Student: The target is a YXWGXW repeat-containing protein from Burkholderiaceae.

Target sequence: MVVEPNEPPQQPVMVAPTSPPPPPREEAAPPPRQGYVWQSGHWRWDRGVYVWEPGHWEEARSGYNWVPGHWVEDGPNWRWIPGHWA

Starting binder: SNQSLSYEEEEDAYKLMDYENMLKDGQMTERIMKKYQKLVDKYGPEKAEKLAKIAAEAAAKAAQ

Predicted complex (target, then binder):
Amino acid sequence: MVVEPNEPPQQPVMVAPTSPPPPPREEAAPPPRQGYVWQSGHWRWDRGVYVWEPGHWEEARSGYNWVPGHWVEDGPNWRWIPGHWA
Amino acid sequence: SNQSLSYEEEEDAYKLMDYENMLKDGQMTERIMKKYQKLVDKYGPEKAEKLAKIAAEAAAKAAQ
Repeated sequence: MVVEPNEPPQQPVMVAPTSPPPPPREEAAPPPRQGYVWQSGHWRWDRGVYVWEPGHWEEARSGYNWVPGHWVEDGPNWRWIPGHWA
Repeated sequence: SNQSLSYEEEEDAYKLMDYENMLKDGQMTERIMKKYQKLVDKYGPEKAEKLAKIAAEAAAKAAQ
């Protein structure tokens, strides 16, 4: 008896988005807090879709500035630059 | 192509870069050292070094 193949066709691999993220959601910023910076929420790329990641506090690093994460256009794709200290 | 970093790898790469800079600057705390060691264990020392270097190069290029 020949057993039918039960495997679906292979789906395309979505490594990086080809469209910009949606506009940021409106998110209430908390009151200023000494010793901290507020990292606003952003869209992350997860398995072919944008998913909203809520904001959070980052401890301030003396003598350095927080560079917030942001999306940049990279040819036909969009690339996430994670937040970091500079 | 197939050599692109995942979102998770990109996030971890920039953390590794920050932690390595803190170590070089003499600003490592015990709390941050534990986080750094967990990331190095996650990828192994060779890949962790490569990820930190990729992040440093990307950050430098974006500043141009």

All structures and effects on binding here are computed rather than measured, with each outcome reflecting how a prediction model judges the interface.

What does the first trial, D25N in the binder, do?

Tutor: It ranks about level with the start, which remains our template, the best design so far. Asp25, in binder helix 1, forms a salt bridge with target Arg61 and a hydrogen bond to target Tyr64. Asparagine removes the charge, which therefore seems dispensable, though the variant's placement is uncertain.

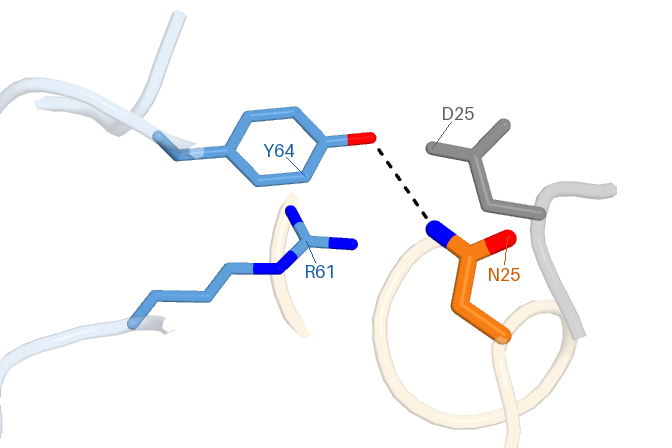
D25N beside target Arg61 and Tyr64, with the old side chain gray, the new one orange and target residues blue. Dashes in these pictures mark polar contacts in a single prediction; some don't hold up in repeat predictions, and the text doesn't count them.

Student: What about Y7I with Q27M?

Tutor: The pair ranks worse. Binder Tyr7, in helix 1, hydrogen-bonds to target His42 and lies against target Arg44 and Trp80, while the binder's loop residue Gln27 grazes target Arg61 and Tyr64. Losing the tyrosine ring may hurt, but no reliable pose shows the new contacts.

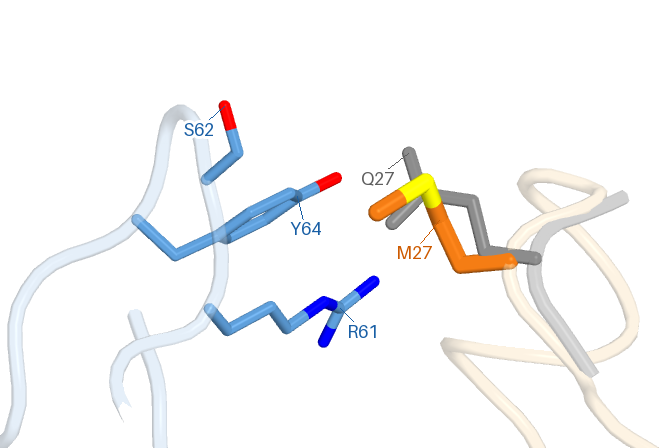
Q27M overlaid on the template's pose, near target Arg61, Ser62 and Tyr64.

Student: And M22R with Q27Y?

Tutor: This also ranks worse. Met22 in binder helix 1 rests against target Arg61, so an arginine there could be repelled. That is an inference, since the new arrangement is unclear and the bulkier loop residue could also contribute.

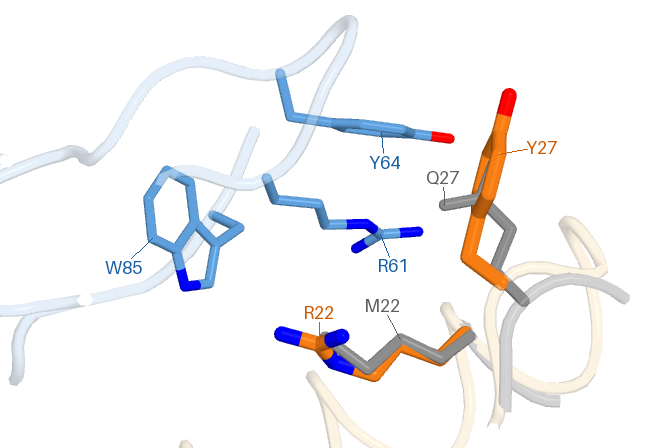
Q27Y and M22R superimposed on the template's pose, with target Arg61, Tyr64 and Trp85.

Student: How do E10F and E11L fare?

Tutor: They rank worse than the template. Both glutamates, in binder helix 1, touch target Pro82, and Glu11 hydrogen-bonds to target Trp80. Hydrophobic side chains cannot supply that bond, though where they settle is unresolved.

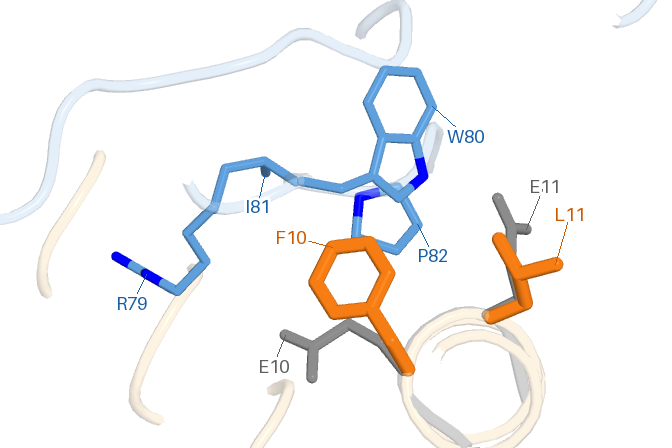
E10F and E11L on the template's pose, beside target Arg79, Trp80, Ile81 and Pro82.

Student: What happens with Y7T and D18P?

Tutor: The ranking worsens. Binder Asp18 lies against target His84 and Trp85 and hydrogen-bonds to the latter's backbone. Proline would lose that bond and may distort helix 1, while threonine lacks the reach of binder Tyr7. Either could matter, and no dependable pose emerges.

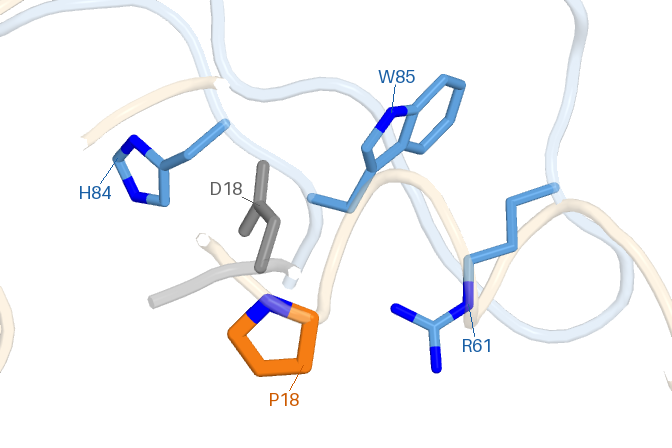
D18P overlaid on the template's pose, with target Arg61, His84 and Trp85.

Student: And Y7V with D18L at those same positions?

Tutor: Again the design ranks worse, with its placement uncertain. Leucine suits a helix, so a loss here does not require proline. Neither new side chain can keep the hydrogen bonds to target His42 and Trp85, which may be the cost.

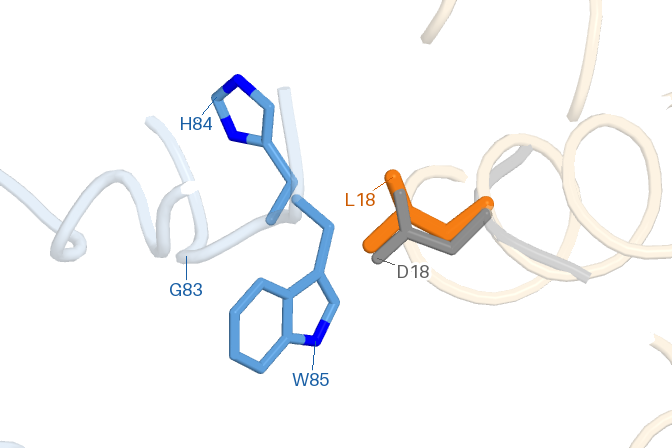
D18L on the template's pose, near target Gly83, His84 and Trp85.

Student: What does Y7K with Y14L give?

Tutor: It ranks worse. Tyr14 in binder helix 1 leans on target Pro82 and His84, and leucine may cover those rings less well. Lysine at binder position 7 would also bring positive charge near target Arg44. Without a trustworthy pose, both explanations are tentative.

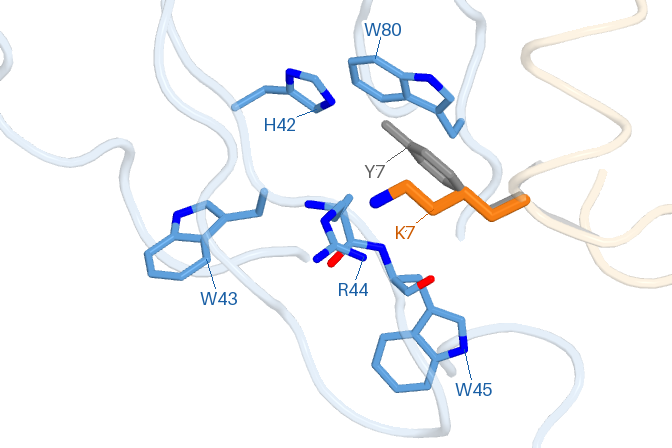
Y7K superimposed on the template's pose, with target His42, Arg44 and Trp80.

Student: How about Y7F with L16M?

Tutor: The ranking hardly moves, so the template stays. Phenylalanine keeps the ring but cannot hydrogen-bond to target His42, and Leu16 in binder helix 1 has no lasting target contact. The ring may thus matter more than the hydroxyl, although the new contacts are uncertain.

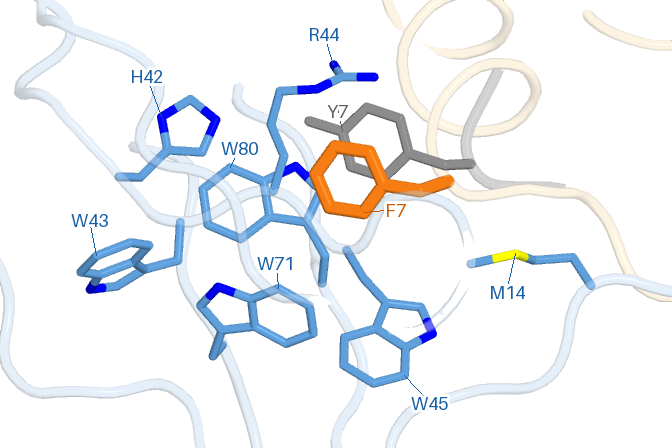
Y7F among target residues including His42, Arg44 and Trp80.

Student: What comes of S6T with N21M?

Tutor: This ranks far better and becomes the template. Asn21 in binder helix 1 only brushes target Arg61, whereas Met21 nestles against target Tyr64, Trp85 and Ala86. The binder shifts: its Met22 gains contact with target Tyr64 and Trp85, its Gln27 settles against Tyr64, and its Asp25 loses the salt bridge.

A flexible hydrophobic side chain plausibly suits this aromatic patch. Binder loop position 6 goes only from no stable contact to grazing target Met14, but the trial does not separate the changes.

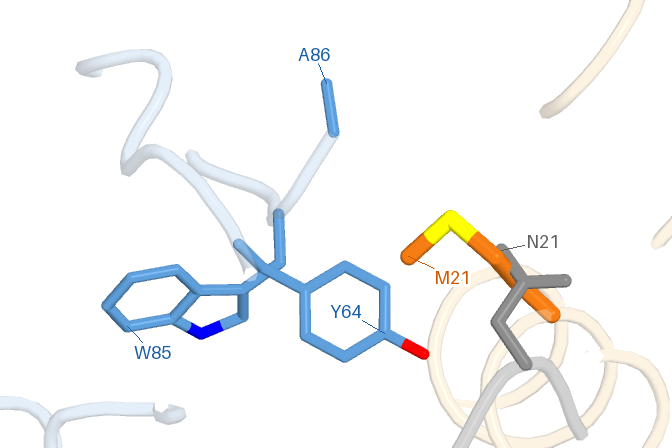
N21M beside target Tyr64, Trp85 and Ala86.

Student: On that template, what do Q27W and A59Y do?

Tutor: They rank far worse. Binder Gln27 now rests on target Tyr64, and Ala59 in binder helix 3 lightly touches target His84. Large rings might crowd either spot, but the variant cannot be placed reliably.

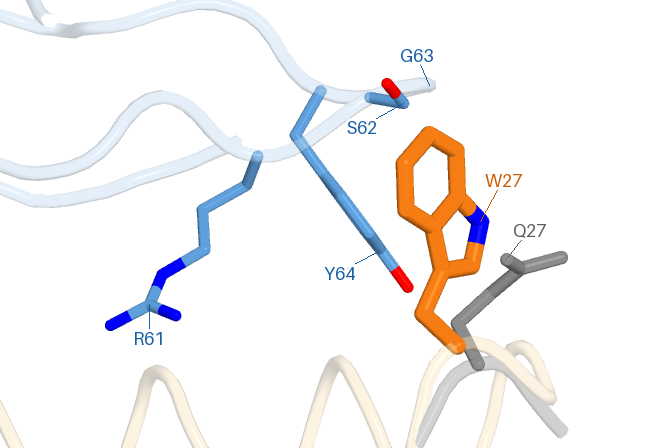
Q27W overlaid on the template's pose, near target Arg61, Ser62, Gly63 and Tyr64.

Student: And E11I with K35A?

Tutor: That design ranks far worse too. Binder Glu11 only skims target Trp80 and Pro82 here, while Lys35 in binder helix 2 forms a salt bridge with target Glu59, close to the like-charged target Arg61. Losing the bridge may contribute, though the new pose is unsettled.

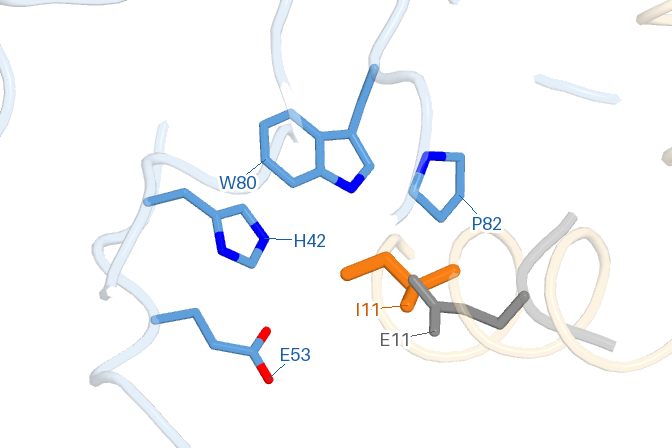
E11I with target His42, Glu53, Trp80 and Pro82.

Student: What about A58L with A62G?

Tutor: The ranking is far worse. In binder helix 3, Ala62 sits against target Ile81, and Ala58 just reaches it. Glycine removes a contacting methyl group and tends to loosen helices, while leucine may be too large. No firm pose distinguishes these possibilities.

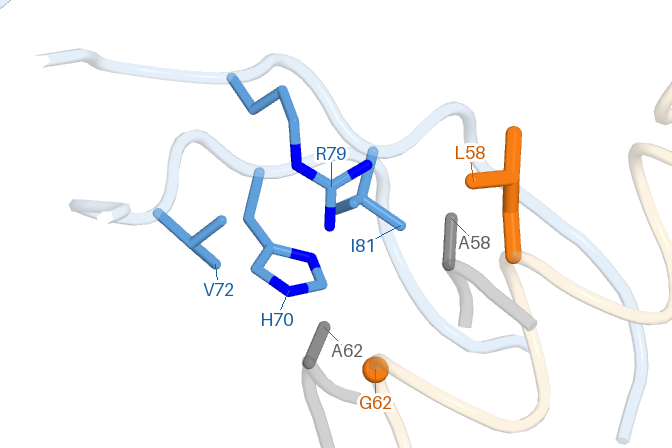
A62G and A58L near target His70, Val72, Arg79 and Ile81.

Student: How does Q27T with E57K do?

Tutor: It ranks far worse, with no clear placement. The shorter threonine might lose the contact with target Tyr64. Glu57 in binder helix 3 has no persistent target partner, so the contacts cannot tell us what reversing its charge does.

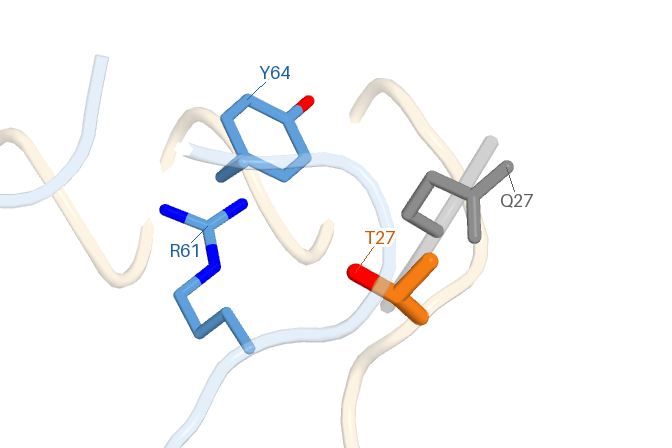
Q27T beside target Arg61 and Tyr64.

Student: And Y7F with D18I?

Tutor: Together they rank far worse. The side-chain hydrogen bonds to target His42 and the target Trp85 backbone become impossible, and the pose is uncertain. Since Y7F is tolerated alongside L16M, suspicion falls on D18I, but that comparison involves a different template.

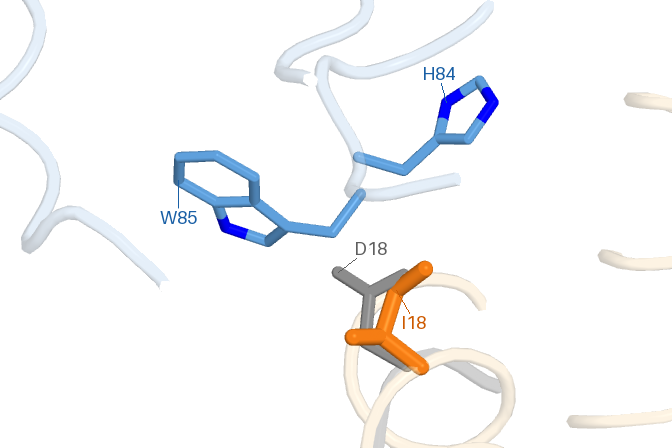
D18I on the template's pose, with target His84 and Trp85.

Student: What does Y14F do alone?

Tutor: It ranks better and is carried forward. Both rings lie against target Ile81, Pro82 and His84, so the contacts do not explain the gain. Perhaps this largely nonpolar spot has no use for a hydroxyl.

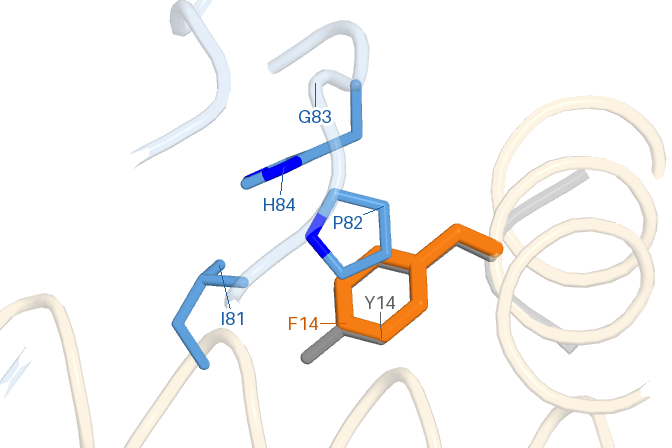
Y14F beside target Ile81, Pro82, Gly83 and His84.

Student: What about E10N with Q27R?

Tutor: The pair ranks better, and both changes enter the template. Binder Asn10 keeps the contact with target Pro82 and adds a hydrogen bond to the backbone of target Trp80. Binder Arg27 stays against target Tyr64 and adds one to the backbone of target Ser62. Both side chains are good hydrogen-bond donors, and either could account for the gain.

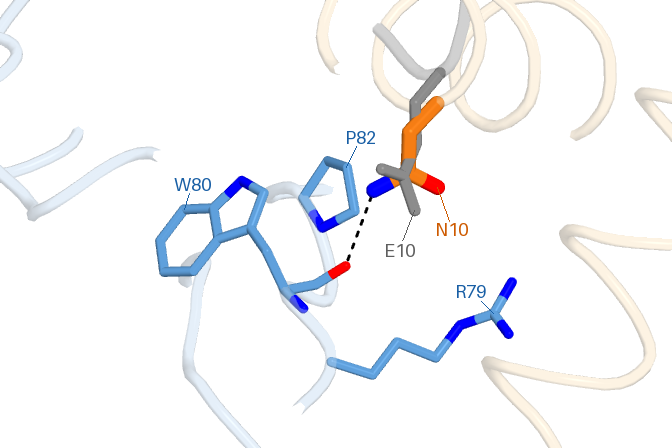
E10N with target Arg79, Trp80 and Pro82.

Student: How does R31S fare?

Tutor: It ranks about the same and is not kept. Arg31 in binder helix 2 forms a salt bridge with target Glu59 but sits near target Arg61, while serine makes no lasting contact. Losing an attraction and a repulsion together may cancel out.

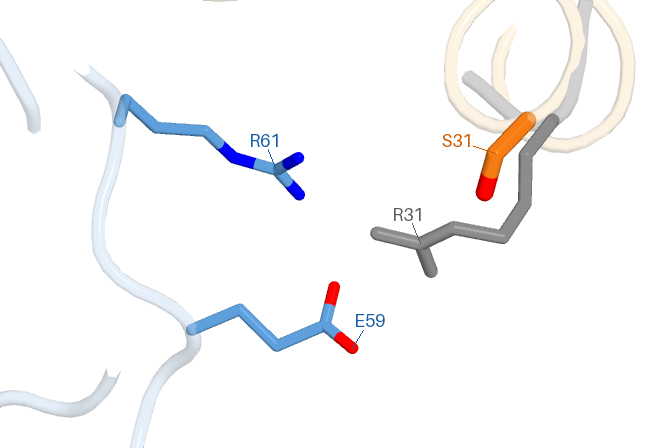
R31S near target Glu59 and Arg61.

Student: And Q3F with D25F?

Tutor: This trial ranks far worse. The binder's loop residue Gln3 has no regular target contact, whereas its Asp25 hydrogen-bonds to target Tyr64. Phenylalanine cannot make that bond and adds bulk, a plausible cost, though the new contacts are unknown.

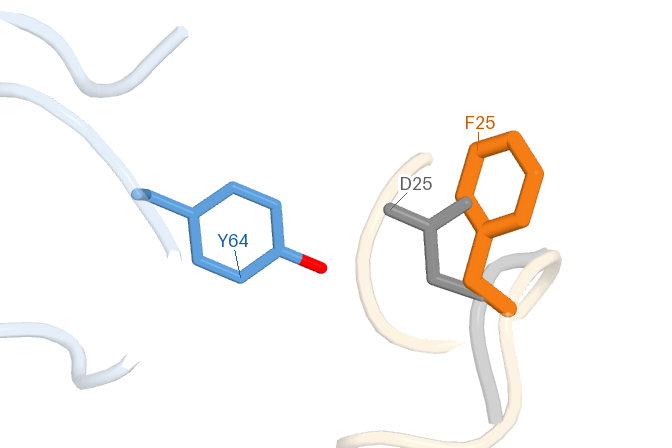
D25F overlaid on the template's pose, beside target Tyr64.

Student: What does Q3F do by itself?

Tutor: The ranking is essentially unchanged, and the template stays. Binder Phe3 gains contact with target Asp74 and Arg79, while binder Ala58 loses its contact with Arg79, possibly an even trade. This points to D25F as the damaging change in the previous trial.

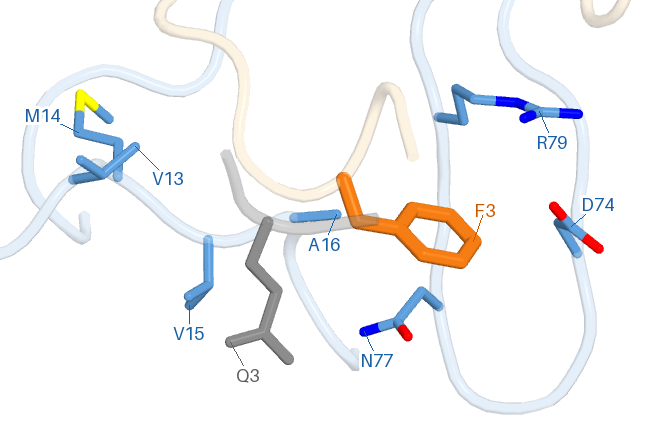
Q3F among target residues including Met14, Asp74 and Arg79.

Student: Which design is best overall?

Tutor: The one carrying S6T, E10N, Y14F, N21M and Q27R. It ranks far better than the start, and its interface is predicted with confidence.

Final sequence: SNQSLTYEENEDAFKLMDYEMMLKDGRMTERIMKKYQKLVDKYGPEKAEKLAKIAAEAAAKAAQ

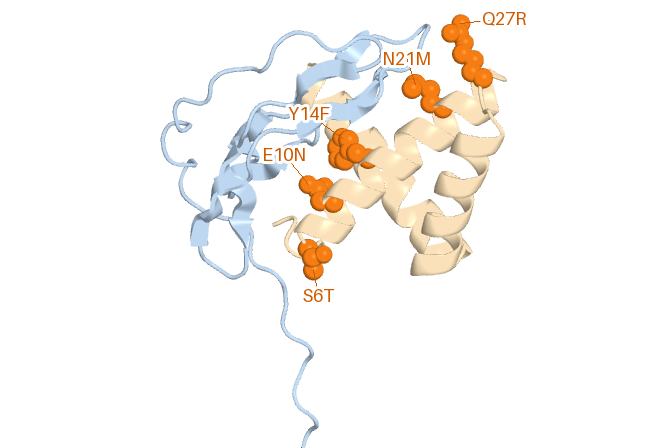
The final complex, with the target pale blue, the binder pale orange and side chains that differ from the start as orange spheres.

Student: What does this target want from a binder?

Tutor: The predictions favor hydrophobic side chains along binder helix 1: Phe14 against target Ile81, Pro82 and His84, Met17 against target His84, Met21 against target Tyr64 and Trp85, and Met22 against target Arg61 and Tyr64. They also favor an aromatic ring at binder position 7, by target His42 and Arg44.

Around these, the modelled interface uses polar side chains: binder Asn10 and Glu11 bond to target Trp80, Asp18 to the target Trp85 backbone, Asp25 to target Tyr64, and Arg27 to the target Ser62 backbone. Binder Lys35 and Lys61 pair with target Glu59 and Asp74, respectively, and the binder's small Ala58 and Ala62 fit against target Arg79 and Ile81.

In the binder, the predictions disfavor losing the rings at 7 and 14, placing hydrophobic residues at 11, 18 or 25, and putting large aromatics at 27. Most of those warnings come from paired changes, so the blame on any one position remains an inference.